Minibinder design against a Bacteroidota CoA-binding protein

The target was a CoA-binding protein from Bacteroidota.

Target sequence: MKNTLIVGATPNEDRYANKAAKRLVDAGHTIIPFGIKKGIVCGKKIINLWENFQDIHTVTLYVGPGRQKEYIKKIIEIKPERVIFNPGTENPDFKLQLEKAGIAYEESCTLVLLSLNKY

Starting binder sequence: NEAEEMAGLSEEEKARLRMQRAQEAFLMRLHRAIMRAIRGMSTRDKIRYVKRVYRRVAAMGDSPVVQHALTNLRLFIQYLEEFRAEEEAAAQ

Modelled complex:
Amino acid sequence: MKNTLIVGATPNEDRYANKAAKRLVDAGHTIIPFGIKKGIVCGKKIINLWENFQDIHTVTLYVGPGRQKEYIKKIIEIKPERVIFNPGTENPDFKLQLEKAGIAYEESCTLVLLSLNKY
Amino acid sequence: NEAEEMAGLSEEEKARLRMQRAQEAFLMRLHRAIMRAIRGMSTRDKIRYVKRVYRRVAAMGDSPVVQHALTNLRLFIQYLEEFRAEEEAAAQ
């Protein structure tokens, strides 16, 4: 079980961040939905103000590099086991900072990882 | 681990699980190769590339591993098209 922080969560069930949350829960993972949109994801209220999240195994990013800037240090401070850059969210500066902090990352589509039992 | 997953399974069930794991490992190698190939491309070019891979895989036949690959490629393409639409909306 991998507790997952979803950065860029949305209540819109047609969007891939929402589909990823559902597939994570179906695979037996817990999720923490975070983002600027208001609503419910898999029965959890989307958190709109950054917290010092505890016991985060994976951070999966659904926001582009420009919007990542304010979260880089915050994500490093919570010390996840890994950060996933979904296609389009890749950020060379963020990757370099993760390397310096000793935090693993990968560039992968979260839904494909789940489909292959490689999450 | 594999030993824990195999505990209590018949020999037929063990063989099926090993085959499933081998197929998943192969498909994961394909996914990683695609991710390496598209690194640095625009979202539009990523879509074009992955659609080309989809067509080549579709031409390989009807086997279960091919169908699983096509399912994953469809998920990937649909995700990228959604992401491109978001980029275009933000640029306006």
């Amino acid at each position: 079980m991998k507790n997952t922080l979803i950065v860029g969560a949305t209540p819109n069930e047609d969007r891939y961040a929402n589909k990823a949350a559902k597939r994570l829960v179906d695979a037996g993972h817990t999720i923490i939905p975070f983002g600027i949109k208001k609503g419910i994801v898999c029965g959890k209220k989307i958190i709109n103000l950054w917290e010092n999240f505890q016991d985060i195994h994976t951070v999966t990013l659904y926001v582009g590099p420009g919007r990542q800037k304010e979260y880089i240090k915050k994500i490093i401070e919570i010390k996840p086991e890994r950060v996933i850059f979904n296609p389009g969210t890749e950020n060379p500066d963020f990757k370099l900072q993760l390397e310096k902090a000793g935090i693993a990352y990968e560039e992968s589509c979260t839904l494909v990882l789940l489909s292959l039992n490689k999450y | 681990n594999e030993a824990e997953e195999m505990a209590g399974l018949s020999e037929e069930e063990k063989a099926r699980l090993r085959m499933q794991r081998a197929q998943e490992a192969f498909l994961m190698r394909l996914h990683r190769a695609i991710m390496r190939a598209i690194r640095g491309m625009s979202t539009r070019d990523k879509i074009r590339y992955v659609k080309r891979v989809y067509r080549r895989v579709a031409a390989m036949g009807d086997s279960p591993v091919v169908q699983h690959a096509l399912t994953n490629l469809r998920l990937f393409i649909q995700y990228l098209e959604e992401f491109r639409a978001e980029e275009e909306a933000a640029a306006q």

Every structure and binding outcome described here was predicted by computation, and nothing was measured.

The first step was H31N, in the binder's second helix. The histidine had hydrogen-bonded to the backbone of target C109 and rested against C109 and V112. The variant came out behind the starting design in the prediction. Asparagine kept only the V112 contact, probably because its shorter side chain could not reproduce the ring's reach and hydrogen-bond geometry. The starting design remained the current lead.

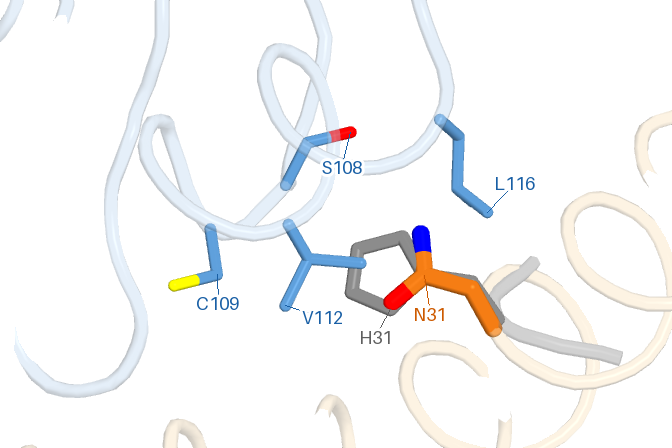
H31N beside target C109 and V112, with the old side chain in gray, the new one in orange and target residues in blue. Only one of the repeated predictions is pictured each time, with dashes for its possible hydrogen bonds; the text follows the consensus of the predictions, so the two can differ.

E82V changed a glutamate in the binder's fourth helix that lay against target R15 and Y16, forming a salt bridge with the arginine and a hydrogen bond to the tyrosine's backbone. Predicted binding was weaker. Valine touched only Y16, and binder Q78 stopped packing against that ring. Losing the carboxylate, which suited both a positive side chain and a backbone amide, was the likely cost.

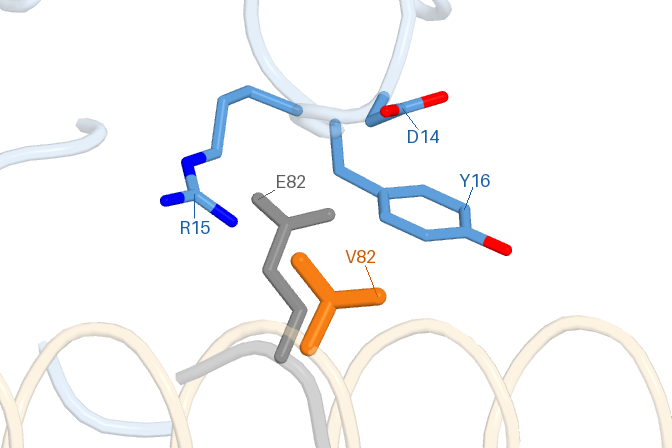
E82V with target D14, R15 and Y16.

F76W enlarged a fourth-helix ring that sat against target P87. This swap was computed to be strongly unfavorable. Tryptophan reached C109 as well as P87, and a few contacts appeared elsewhere, but binder H68 lost its hydrogen bond to target S115 and binder E86 its salt bridge to target R15. The larger ring may have unsettled the seating of the whole helix.

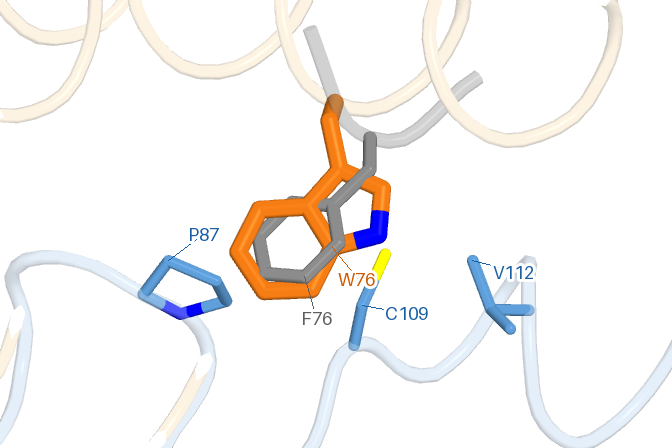
F76W with target P87, C109 and V112.

Further along that helix, F83I replaced a phenylalanine lying over target loop residues G88 and T89. The result was inferior by the score. Isoleucine only grazed P87 and G88. Glycine leaves the backbone exposed, and a flat ring presumably covered that surface better than a short, branched side chain could.

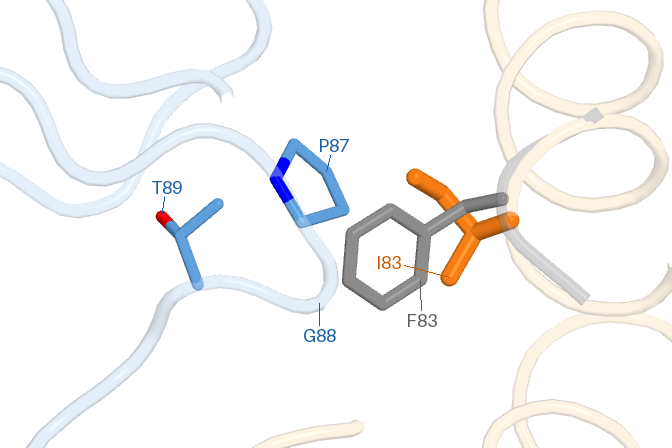
F83I with target P87, G88 and T89.

M35E put a charge on the second helix, where methionine had nestled against target P87, E107 and S108. The variant was predicted to bind more weakly. Glutamate hydrogen-bonded to S108 but left P87 and E107, and binder H31 lost its hold on target C109. The new bond apparently did not repay the lost packing, and an acid so near target E107 may also have been repelled.

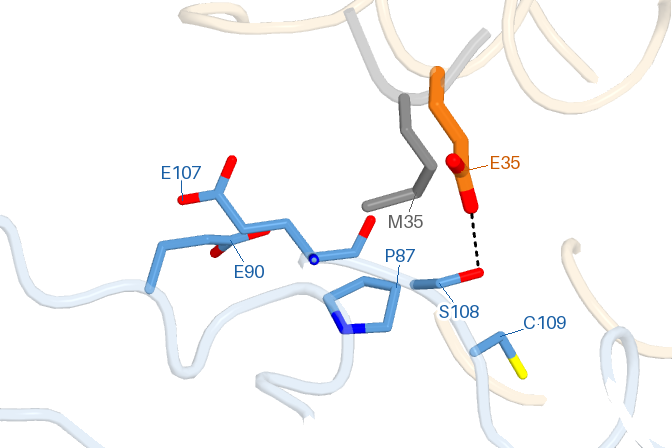
M35E with target P87, E90, E107, S108 and C109.

R39P fell in the binder loop after the second helix. The arginine had formed a salt bridge with target E107, though it also lay near the like charge of target K95. The swap came out far behind in the prediction. Proline still touched E107 but could not pair with its charge, and binder M28, H68 and N72 each lost a contact. Both the missing salt bridge and a stiffer loop could have contributed.

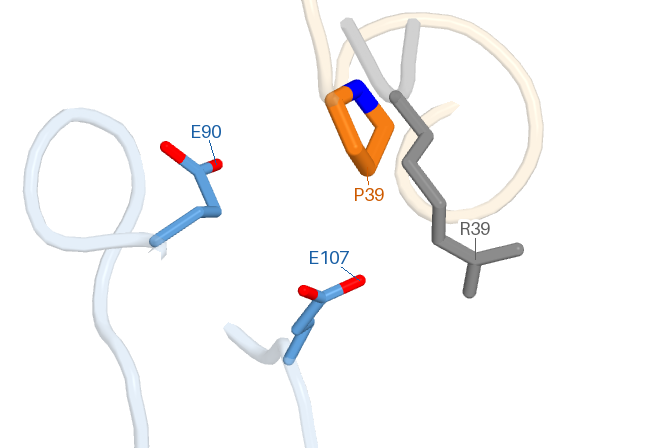
R39P with target E90 and E107.

In N72Y, the outgoing fourth-helix asparagine had touched target V112 and hydrogen-bonded to S115. Predicted binding was much weaker. Tyrosine made only glancing contact with V112, and the hydrogen bonds to S115 from both this position and binder H68 disappeared. The site seemed to suit a compact polar group, with little room for a ring.

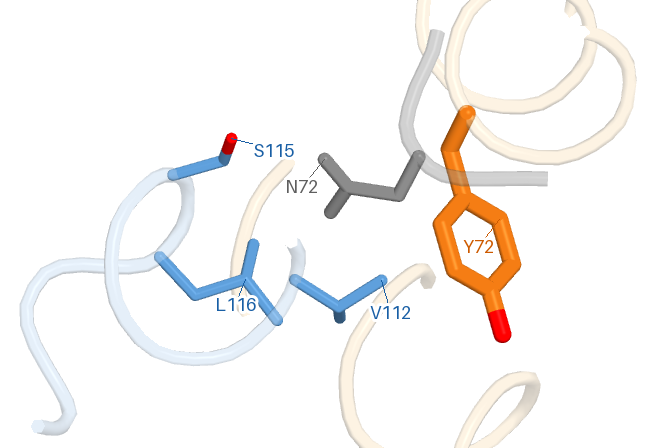
N72Y with target V112, S115 and L116.

L27N made a second-helix position polar where leucine had leaned on target L116. The score was essentially unchanged, and the starting design stayed the current lead. Asparagine still met L116, perhaps because it is close to leucine in size and shape. The binder's H68 hydrogen bond to target S115 and its N72 contact with target V112 both lapsed, which suggested that neither was essential.

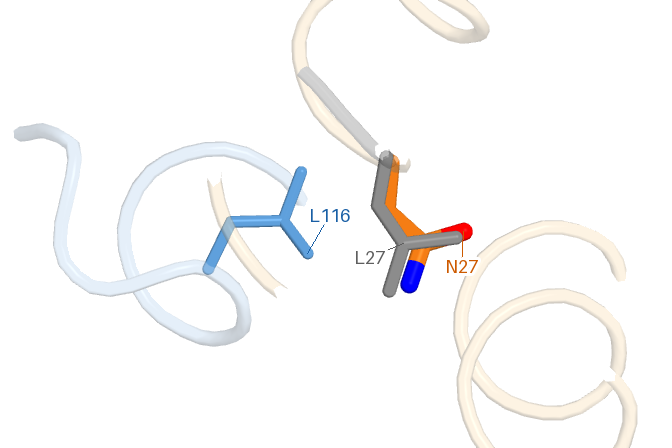
L27N with target L116.

H31I returned to the histidine that touched target V112 and bonded to the C109 backbone. It was far inferior by the score. The binder could no longer be placed on the target with confidence, so there were no new contacts to interpret. Isoleucine has no side-chain hydrogen-bonding group, and together with H31N this suggested that the site needed both the shape and the polarity of histidine.

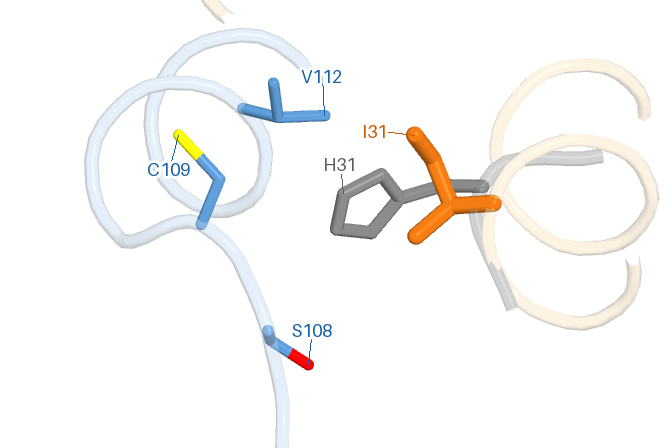
H31I laid onto the earlier design's pose, with target S108, C109 and V112.

K46Y exchanged a lysine in the binder's third helix that formed a salt bridge with target E90. The variant was predicted to bind much more weakly, and its position on the target was uncertain. Without a reliable complex the cause could only be guessed, but a neutral, bulky ring would be a poor substitute for a flexible positive side chain facing a glutamate.

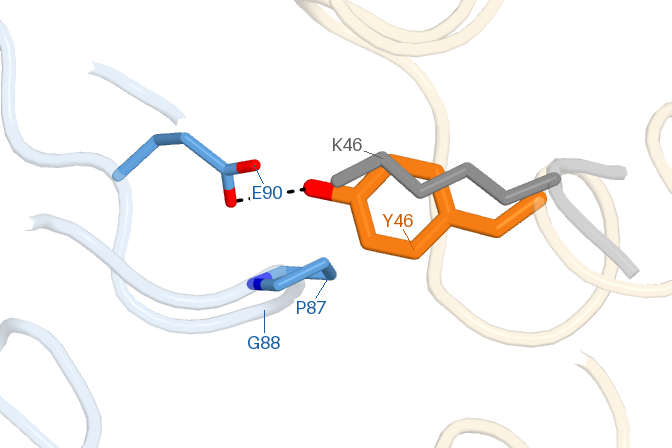
K46Y with target P87, G88 and E90.

E82P revisited the binder glutamate that paired with target R15 and bonded to the Y16 backbone. The calculation found it strongly unfavorable. Proline scarcely reached R15, and the distant hydrogen bonds from binder H31 and H68 were lost too. Like valine, it removed the carboxylate. It also lacks the backbone NH that a helix needs, which may explain the heavier penalty.

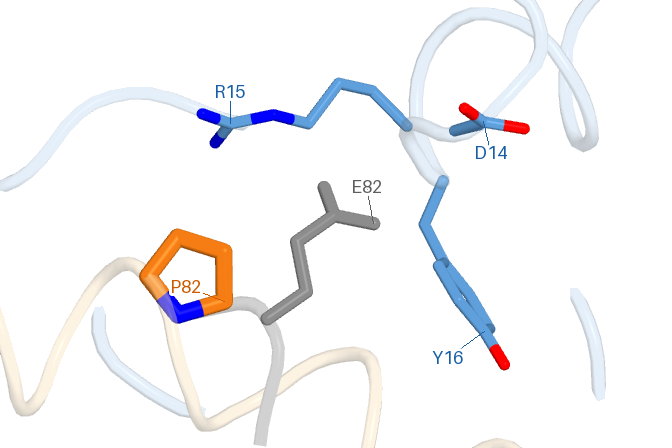
E82P with target D14, R15 and Y16.

One helical turn later, E86P replaced the other binder glutamate that lay against target R15 and paired with its charge. This design came out behind in the prediction. Proline made no lasting contact with the target, so the lost salt bridge was a plausible cause. Sitting nearer the end of the helix, it may have been less disruptive than at position 82.

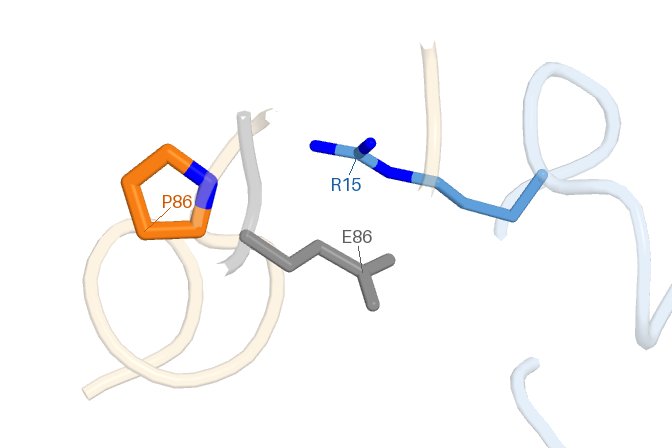
E86P with target R15.

M28A shortened a second-helix methionine that stretched across target L113, L116 and K118. Predicted binding was weaker. Alanine reached only L116, and binder H31 lost its hydrogen bond to the target's C109 backbone. A methyl group was probably too small to cover this largely nonpolar patch. The starting design was still the current lead.

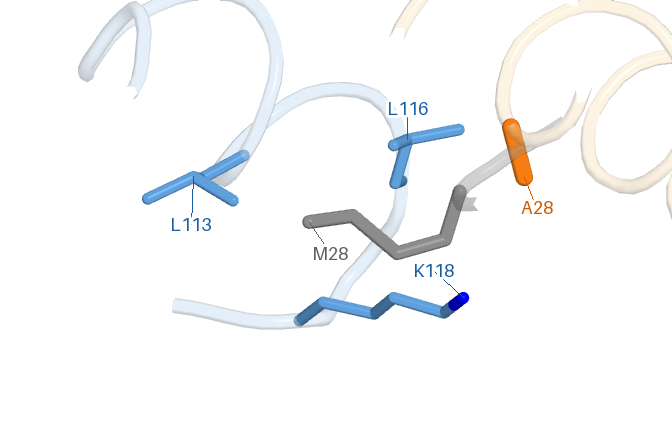
M28A with target L113, L116 and K118.

L75I rearranged the branching of a fourth-helix leucine that only brushed target Y16 and R23. The variant was superior by the score and became the current lead. Isoleucine settled against target L111. Moving the branch closer to the backbone appeared to give an underused side chain a hydrophobic partner without adding bulk.

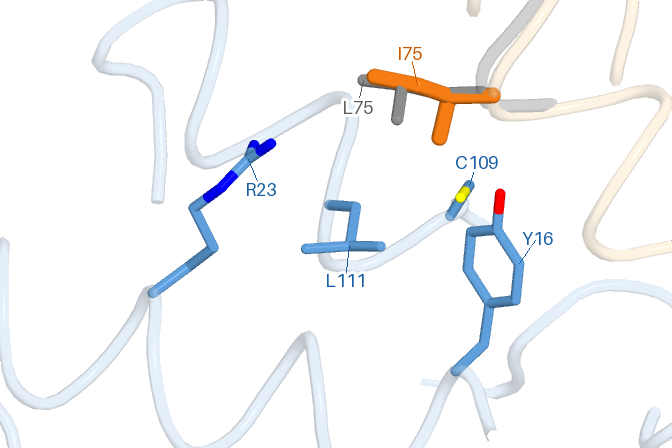
L75I with target Y16, R23, C109 and L111.

Y79E was made on the L75I design. The binder tyrosine had contacted target Y16, Y62, N86 and P87 and hydrogen-bonded to the P87 backbone. The swap was computed to be favorable and was carried forward. Glutamate touched only Y16, and the binder's M35 and F83 lost contact with target P87 and T89, respectively. Binder E82 did recover a salt bridge with target R15 that had lapsed along the way. Extra negative charge near R15 may have helped, but the contacts did not fully explain the gain.

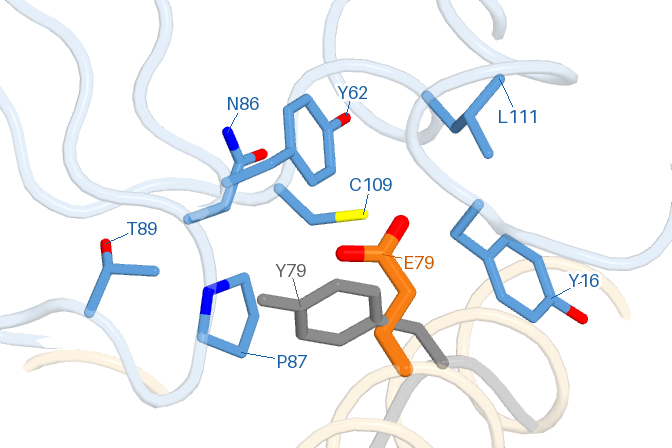
Y79E with target Y16, Y62, N86, P87, T89, C109 and L111.

With L75I+Y79E as the current lead, L27S shrank the binder leucine resting on target L116. Predicted binding was much weaker. Serine still touched L116, although binder H68 no longer did. Since asparagine had been tolerated here, size seemed a likelier cause than polarity. The two swaps were made on different leads, however, and the small contact changes accounted poorly for so large a drop.

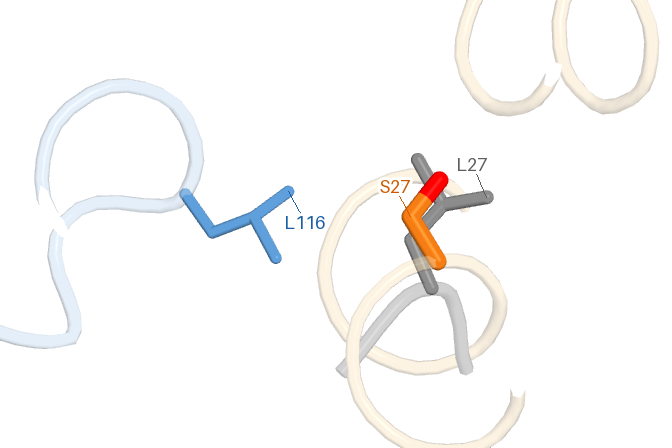
L27S with target L116.

K46H, on the same lead, altered the binder lysine paired with target E90. It came out far behind in the prediction. Histidine hardly met E90, and the binder shifted on the target, with its L27 leaving target L116 and its M28 leaving target L113 and K118. Histidine is shorter than lysine and mostly uncharged at neutral pH. Taken with K46Y, this suggested that the salt bridge helped hold the whole binder in place.

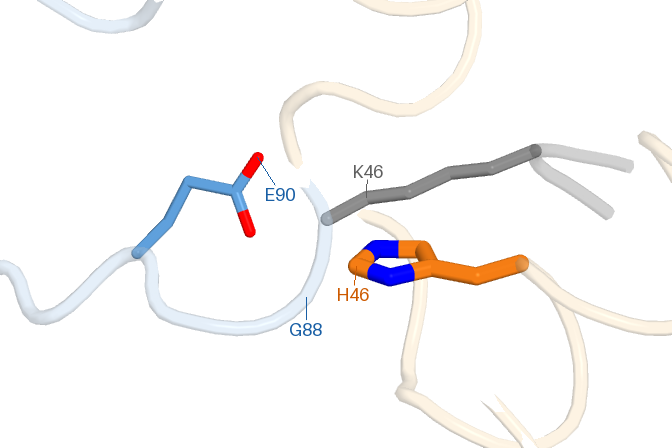
K46H with target G88 and E90.

F76L, also made on L75I+Y79E, replaced the binder phenylalanine that lay against target P87. The variant was predicted to bind more tightly and became the current lead. Leucine tucked against target C109 and V112, while binder M35 regained contact with target P87. Given the earlier result with tryptophan, a smaller nonpolar side chain seemed to fit this spot better than a large ring.

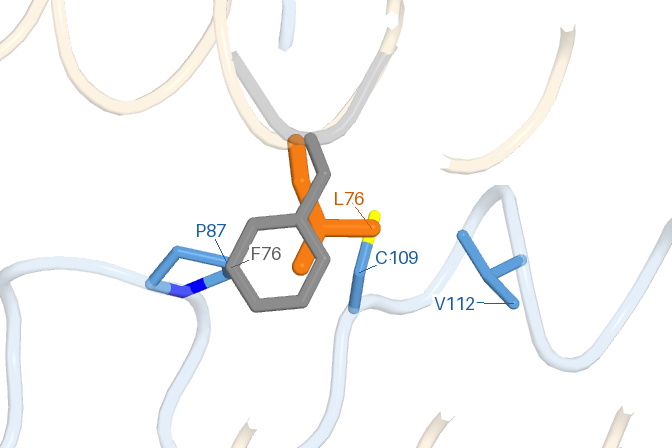
F76L with target P87, C109 and V112.

The best design overall was L75I+Y79E+F76L, with all of its swaps in the fourth helix. It was far superior to the starting design by the score, and its interface was predicted with confidence.

Final binder sequence: NEAEEMAGLSEEEKARLRMQRAQEAFLMRLHRAIMRAIRGMSTRDKIRYVKRVYRRVAAMGDSPVVQHALTNLRILIQELEEFRAEEEAAAQ

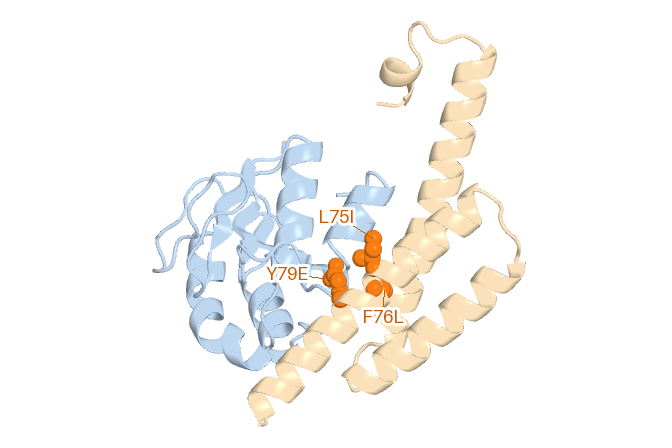
The final complex, with the target in pale blue, the binder in pale orange and the side chains that differ from the start as orange spheres.

The predictions favored a binder that covered the target's nonpolar patch, from C109 to L116, with closely fitting side chains. That meant isoleucine at binder position 75 against target L111, leucine at 76 against target C109 and V112, a long methionine at 28, and leucine or the similarly sized asparagine at 27. Binder H31 supplied a hydrogen bond to the target's C109 backbone, and the compact N72 supplied one to target S115. Beside this patch, binder M35 suited target P87, and the flat ring of binder F83 suited target G88.

Around that core, the predictions favored complementary charges: binder K46 for target E90, binder R39 for target E107, and binder E82 and E86 by the target's R15 and Y16 loop. Glutamate was also preferred to tyrosine at binder position 79, despite touching less of the target. The changes to avoid in the binder were greater bulk at 72 or 76, very small side chains at 27 or 28, an acid at 35, replacement of H31, loss of the charged pairs, and proline at 39, 82 or 86.